The starting design was a 64-residue helical minibinder that lay with its first helix against the target, a phosphonate metabolism protein from unclassified Paracoccaceae. Every structure and outcome here was computed, and nothing was measured.

Target sequence: MNFSRYAIYYIPDLPLFQIGSDWLGWNSITGQDTLLSADHHRITDRPRKYGFHATVKPPFSLASNSTLGELQNAFHAFCATVSPATGGTLKISRLGRFLAMTQDVQSNEVTELAASTVSHFDKFRAPQSDQDIEKRRQRRLTPEQDALMLRWGYPYVMQEFKFHMTLTGPLQNDEIDTIKHDANTRFQEFLGQPLKIASLALLGEDSDSGRFHVINKLSLQM

Starting binder: MELDPELYENTYLDLEEKLKNGELTKEFIDSLFAERGGESAEDQLLEMDSSELQRVMDAFLASR

Folding the sequences together gives this model.
């Protein structure tokens, strides 16, 4: 399997991860699809390839002077030294036309964990091309977001990082309430409970399928 | 490099934060979408599609 890009995600523990994977139709740990009804397949089409996750370090191309083995070794070392982060309570939120699992209030611990991860692994990121920078600037970022994009290769990092776990692609307004009710029922055991990021996962994007696969999932420690 | 497919979600979350902190106002949004008067700014934002969110963000940045 050849990976075109890598990412560092939060992947919940079981049983939440299995429920989220069955909801989306893709399990990034086992590399298996779940059969979905036509309607459910449609509404989860966009997020499915990533698996159930929150982005901590967004997808990046590996620097030419780095190997996957070196990235994995660094990932092991990083997770052995970083403490778990506690966030706010989990809920299902309507983000315009999308549904996602979010926190009621994002904690400094979650923001700092994501920032540390982006910072620590930046040396493994290939530089953006001039074309990439040019395209991103056509998208009217704030001055702060533009500076972050130039420095870190992505605008929604550091102080601009916002935790979320996507549940659907774009929905029509007349279906959102019904689907949100279904999601609240499916995930109800976990709603109103605190977010605890006690592990991180290194993933690869399969160059052939575009599906993300967990390479390593490691516990964080003190 | 293509932007992350999560662009819509991050754009929404950014605009929601700007609304909460007062940088974005109902009056500003109403000036862009006059046919939607009477709703709260939060409710207007919830109903927007990708192109509408982008119009709000583009107009906000142009006003700075």
């Amino acid at each position: 399997m050849n990976f075109s890009r890598y990412a560092i995600y939060y992947i919940p523990d079981l049983p939440l991860f299995q429920i989220g994977s069955d909801w989306l139709g893709w399990n990034s740990i086992t590399g298996q699809d779940t059969l979905l009804s036509a309607d459910h397949h449609r509404i989860t089409d966009r997020p499915r390839k990533y698996g159930f996750h929150a982005t901590v370090k967004p997808p990046f191309s590996l620097a030419s002077n780095s190997t996957l083995g070196e990235l994995q070794n660094a990932f092991h070392a990083f997770c052995a030294t970083v403490s778990p982060a506690t966030g706010g309570t989990l809920k299902i939120s309507r983000l315009g036309r999308f549904l996602a699992m979010t926190q009621d209030v994002q904690s400094n611990e979650v923001t700092e964990l994501a920032a540390s991860t982006v910072s620590h692994f930046d040396k493994f990121r290939a530089p953006q091309s001039d074309q990439d920078i040019e395209k991103r600037r056509q998208r009217r970022l704030t001055p702060e977001q533009d500076a972050l994009m130039l420095r870190w290769g992505y605008p929604y990092v550091m102080q601009e990082f916002k935790f979320h776990m996507t549940l659907t692609g774009p929905l029509q307004n007349d279906e959102i309430d019904t689907i949100k009710h279904d999601a609240n029922t499916r995930f109800q055991e976990f709603l109103g409970q605190p977010l605890k990021i006690a592990s991180l996962a290194l993933l690869g994007e399969d160059s052939d399928s575009g599906r993300f696969h967990v390479i390593n999932k490691l516990s964080l420690q003190m | 490099m293509e932007l992350d497919p999560e662009l819509y979600e991050n754009t929404y979350l950014d605009l929601e934060e700007k609304l909460k902190n007062g940088e974005l106002t109902k009056e500003f949004i109403d000036s862009l979408f006059a046919e939607r008067g009477g709703e709260s700014a939060e409710d207007q934002l919830l109903e927007m599609d990708s192109s509408e969110l982008q119009r709000v963000m583009d107009a906000f940045l142009a006003s700075r």

On the binder's first helix, Y8, E9, Y12 and L13 covered the target's strand and turn from L95 to F98, with E9 also reaching target H164 and T166. Binder L3 and L7 leaned on target R139. From the third helix, L46 and E47 met target R94, and from the fourth, D58 and L61 rested on the loop around target R140. Each mutant was made from the best design so far, the baseline, and compared with it.

Owing to an edit of D to N at position 58, the binder lost a charge, but the complex was predicted to hold much as before. This fourth-helix residue lay against target R140 as either acid or amide, which suggested that the contact did not depend on charge. Elsewhere, binder M1 met target Q138, and binder Y8 stopped packing against target R97. The baseline kept D58.

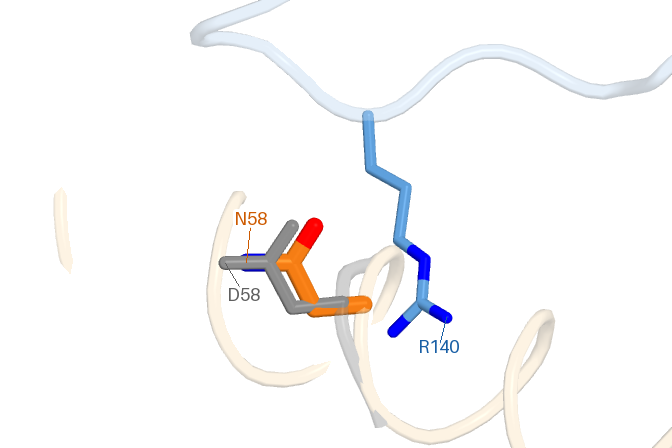
D to N at position 58 beside target R140, with the old side chain gray, the new one orange and target residues blue. Only one of the repeated predictions is pictured each time, with dashes for its possible hydrogen bonds; the text counts only contacts that most of the models share.

In the mutant with D to H at position 4, predicted recognition of the target was poorer. D4, in the loop before the first helix, had only grazed target Y50 and Y154, and the histidine mutant could not be placed reliably. Such light contacts did not explain the loss. The edit was dropped.

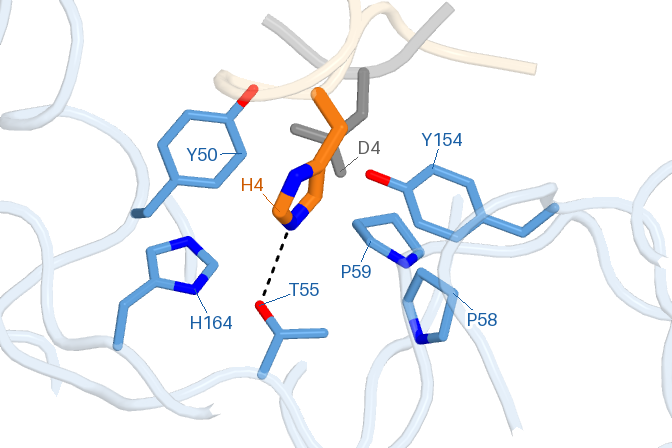
D to H at position 4, with target residues including Y50, T55 and Y154.

If I had to sum up the prediction for D to I at position 4 in a word, it would be worse. Again there was no trustworthy pose, and D4 stayed. With two quite different replacements faring badly, I suspected a structural role: an aspartate just ahead of a helix can cap its exposed backbone amides, which histidine does less well and isoleucine cannot do.

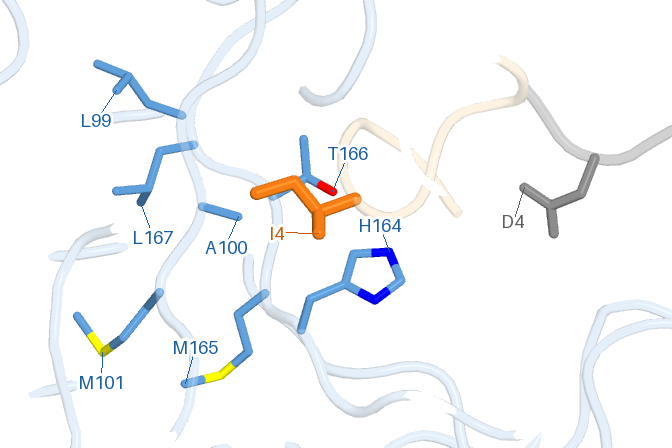
D to I at position 4, laid onto the baseline's pose, with target residues including L99, H164 and T166.

Changing L to I at position 3 left predicted binding essentially unchanged. The leucine had packed against target R139, whereas the isoleucine only brushed R139 and R46. Close packing from this binder loop position seemed to count for little, and the baseline kept L3.

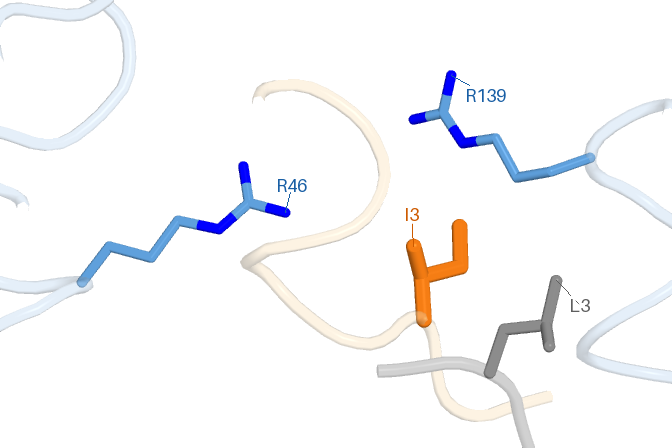
L to I at position 3 near target R46 and R139, with the old binder laid onto the new pose.

The mutant with E to S at position 9 and N to F at position 10 was expected to bind less avidly than the baseline. Binder E9 had lain against target L95, F98 and H164 and hydrogen-bonded to T166, while binder N10 rested on target Y156. Serine may have left a hollow, or phenylalanine may have crowded the site, but with paired edits and no dependable pose I could not tell. Neither was kept.

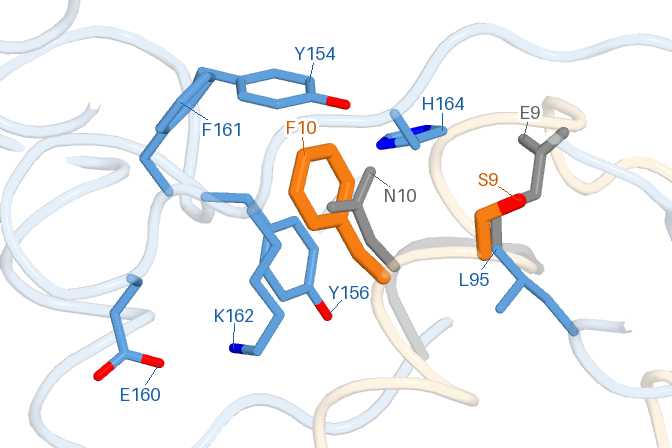
E to S at position 9 and N to F at position 10, with target residues including L95, Y156 and H164.

The mutant with N to I at position 10 was predicted to bind about as well as the baseline. Isoleucine held on to target Y156 and also reached H164, but binder E6 lost its hydrogen bond to target T55. The aromatic surroundings apparently accepted a medium-sized hydrophobic residue without net gain, so N10 remained.

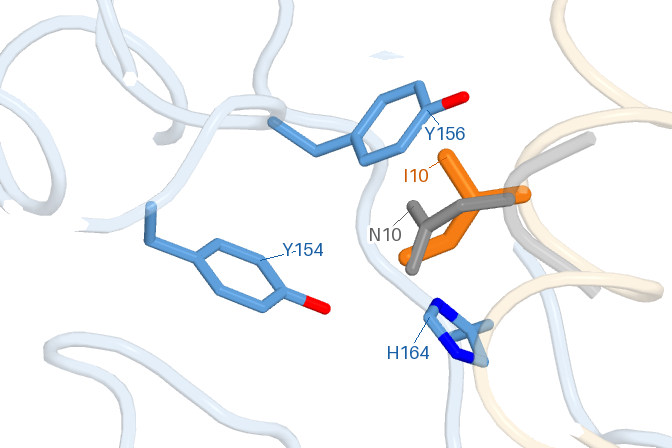
N to I at position 10, with target Y154, Y156 and H164.

Owing to Q to I at position 54, the modelled complex strengthened. The glutamine had skimmed target R139, and the isoleucine was similarly distant from Q138 and R140. Around it, binder M57 settled onto target R140 while binder L61 left target L141. The benefit may have come indirectly, through the seating of the fourth helix on this loop. This mutant became the baseline.

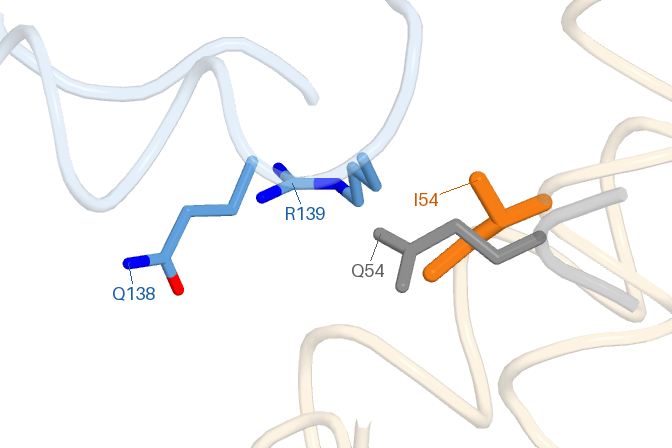
Q to I at position 54, with target Q138 and R139.

With L to E at position 3, predicted recognition of the target was better. The glutamate gave up leucine's packing on target R139 and found no lasting partner. Next door, binder D4 gained a hydrogen bond to target Y154, while binder P5 came off target F98. An acid may have suited the basic target residues nearby, although no salt bridge supported that reading. E3 was carried forward.

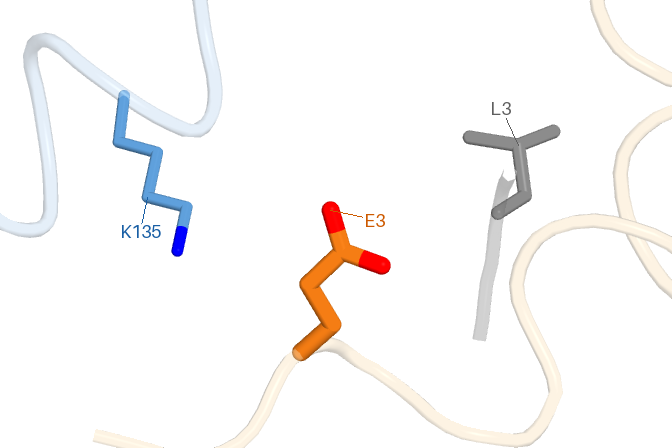
L to E at position 3, with target K135 and the old binder laid onto the new pose.

In a word, the prediction for K to A at position 18 was neutral. The lysine, on the first helix, had scarcely reached target T142, and alanine made no stable contact. Binder D14 gained salt bridges to target R139 and K162, and binder E47 a backbone hydrogen bond to target N173, while binder M57 left target R140. These shifts brought no net benefit, and K18 stayed.

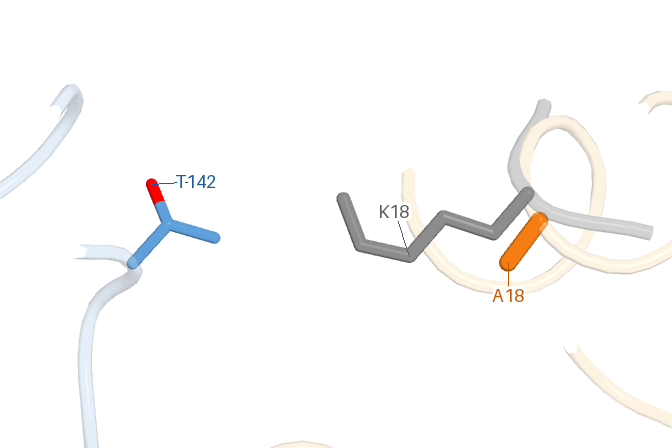
K to A at position 18, with target T142.

Changing L to K at position 46 strengthened predicted binding. This third-helix residue kept its backbone hydrogen bond to target R94 but lost its packing there. Binder E6 gained a hydrogen bond to target H164, binder D49 met target R97 as binder Y8 let go of it, and binder I54 drew away from target R139. Lysine beside arginine is no obvious match, and the local contacts did not explain the gain. K46 joined the baseline.

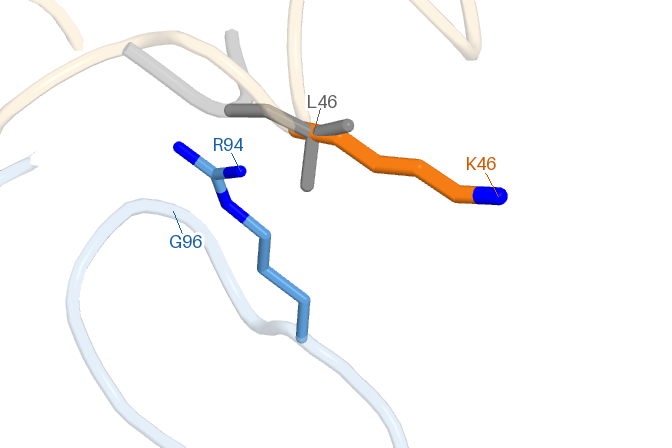
L to K at position 46, with target R94 and G96.

The mutant with L to S at position 7 was expected to bind more avidly than the baseline. Leucine had simply leaned on target R139, whereas serine both touched it and hydrogen-bonded to it. Binder Y8 returned to target G96 and R97, bonding to the R97 backbone, so the smaller, polar residue may have let the first helix sit better. The salt bridge from binder E47 to target R94 was lost, as was packing by binder D49 and L61 on target R97 and L141, respectively. S7 was kept.

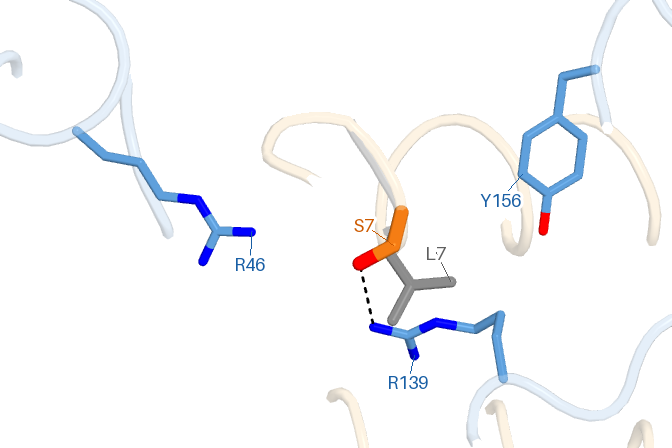
L to S at position 7, with target R46, R139 and Y156.

The mutant with E to Q at position 52 was predicted to bind about equally well. Neither residue engaged the target steadily from this spot on the fourth helix, which probably explained why the charge mattered little. The baseline retained E52.

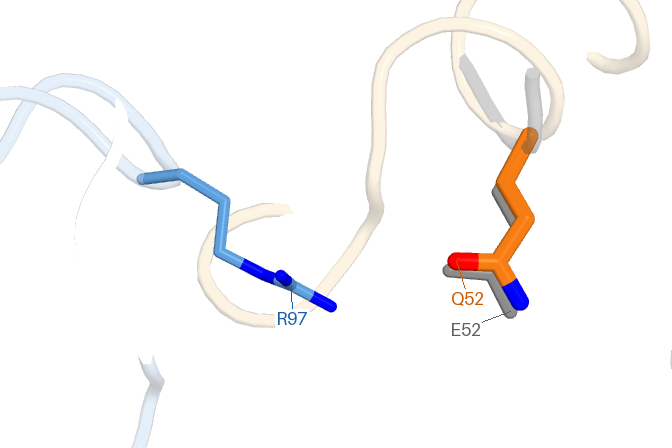
E to Q at position 52, with target R97.

Owing to E to K at position 6 together with I to M at position 54, the modelled complex weakened. Binder E6 had hydrogen-bonded to target T55 and H164; lysine bonded to H53 and T55 and merely rested against H164. Methionine kept isoleucine's packing on target R139 and extended it to R140. Binder E2 paired with target R5 but also approached the like-charged target E205. The charge reversal was a plausible cause, though neither edit was tested alone. Both were discarded.

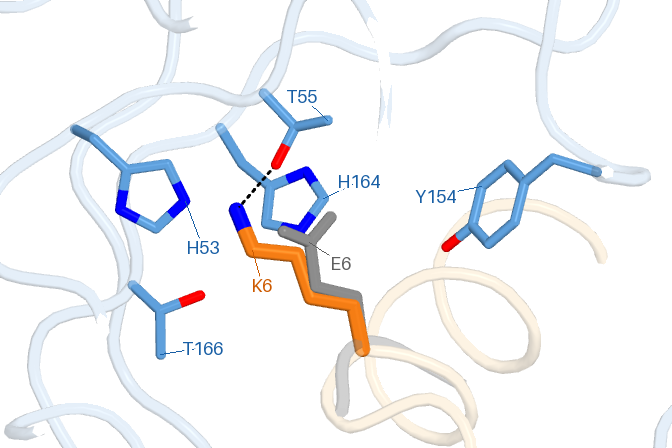
E to K at position 6, with target residues including H53, T55 and H164.

In the mutant with E to L at position 3 and E to I at position 9, predicted recognition was better. The restored L3 lay on target R139 again. I9 kept glutamate's packing on target F98 and H164, without its L95 contact or T166 hydrogen bond. Binder E2 and D14 formed salt bridges with target R46 and K162, respectively, binder P5 moved from target Y50 to F98, and binder D4 left target Y154. Isoleucine may have spared the cost of burying a charge against those rings, but its share could not be isolated. Both edits were carried forward.

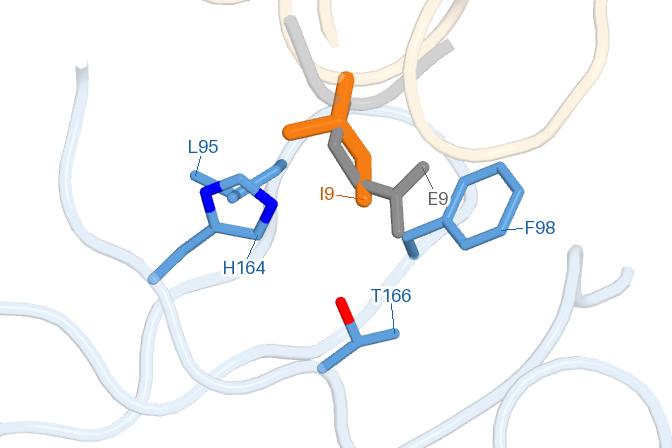
E to I at position 9, with target L95, F98, H164 and T166.

My one word for the predicted effect of T to F at position 11 would be worse. On the first helix, threonine had both packed against and hydrogen-bonded to target R139, and phenylalanine kept only the packing. Binder Y8 lost packing on target R97 and binder E47 released target N173, although binder L3 gained a backbone bond to target R46 and binder E6 made new contacts with target H164 and T166. The missing hydroxyl or the added bulk could have been responsible. T11 stayed.

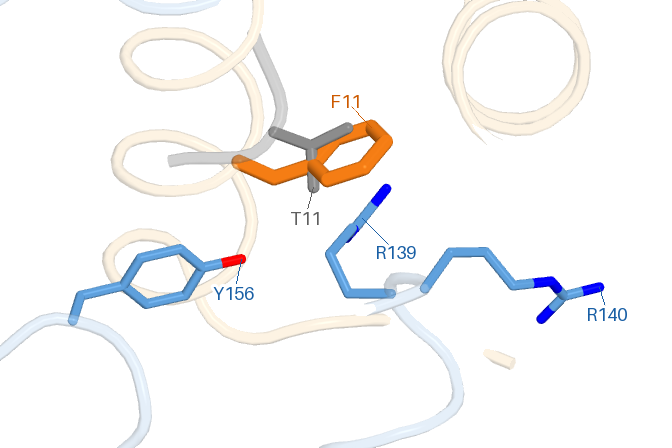
T to F at position 11, with target R139, R140 and Y156.

The best design therefore carried S7, I9, K46 and I54, with position 3 back at its original leucine. It was predicted to bind far better than the start, with a confidently modelled interface.

Final binder: MELDPESYINTYLDLEEKLKNGELTKEFIDSLFAERGGESAEDQLKEMDSSELIRVMDAFLASR

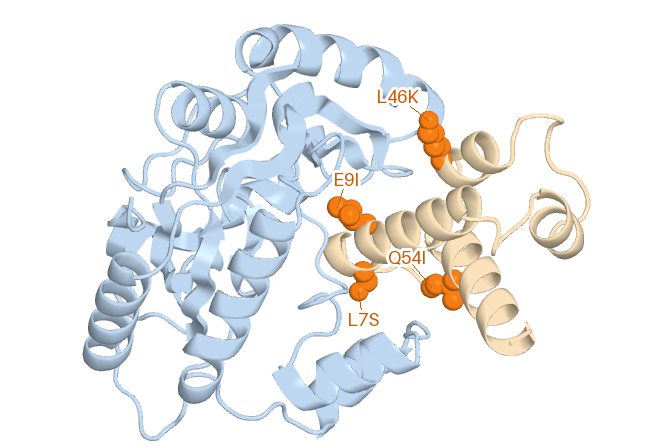
The whole final complex, with the target pale blue, the binder pale orange and side chains that differ from the start as orange spheres.

Overall, the predictions favored a hydrophobic face on the binder's first helix, with P5, Y8, I9, Y12 and L13 covering target L95 to F98 and H164. Around it they favored acids, with binder E2, E6 and D14 meeting target R46, H164 and K162, respectively. Near target R139, small hydroxyl-bearing residues at binder positions 7 and 11 did better than large hydrophobic ones. Binder K46 and E47 held one flank through backbone hydrogen bonds to target R94, R97 and N173, while binder D58 and L61 held the R140 loop, with isoleucine preferred to glutamine at nearby position 54.

Binder positions 3, 18, 52 and 58 tolerated the replacements tried, and position 10 accepted isoleucine. The predictions argued against replacing D4, against phenylalanine at position 11, and against the pairs S9 with F10 and K6 with M54.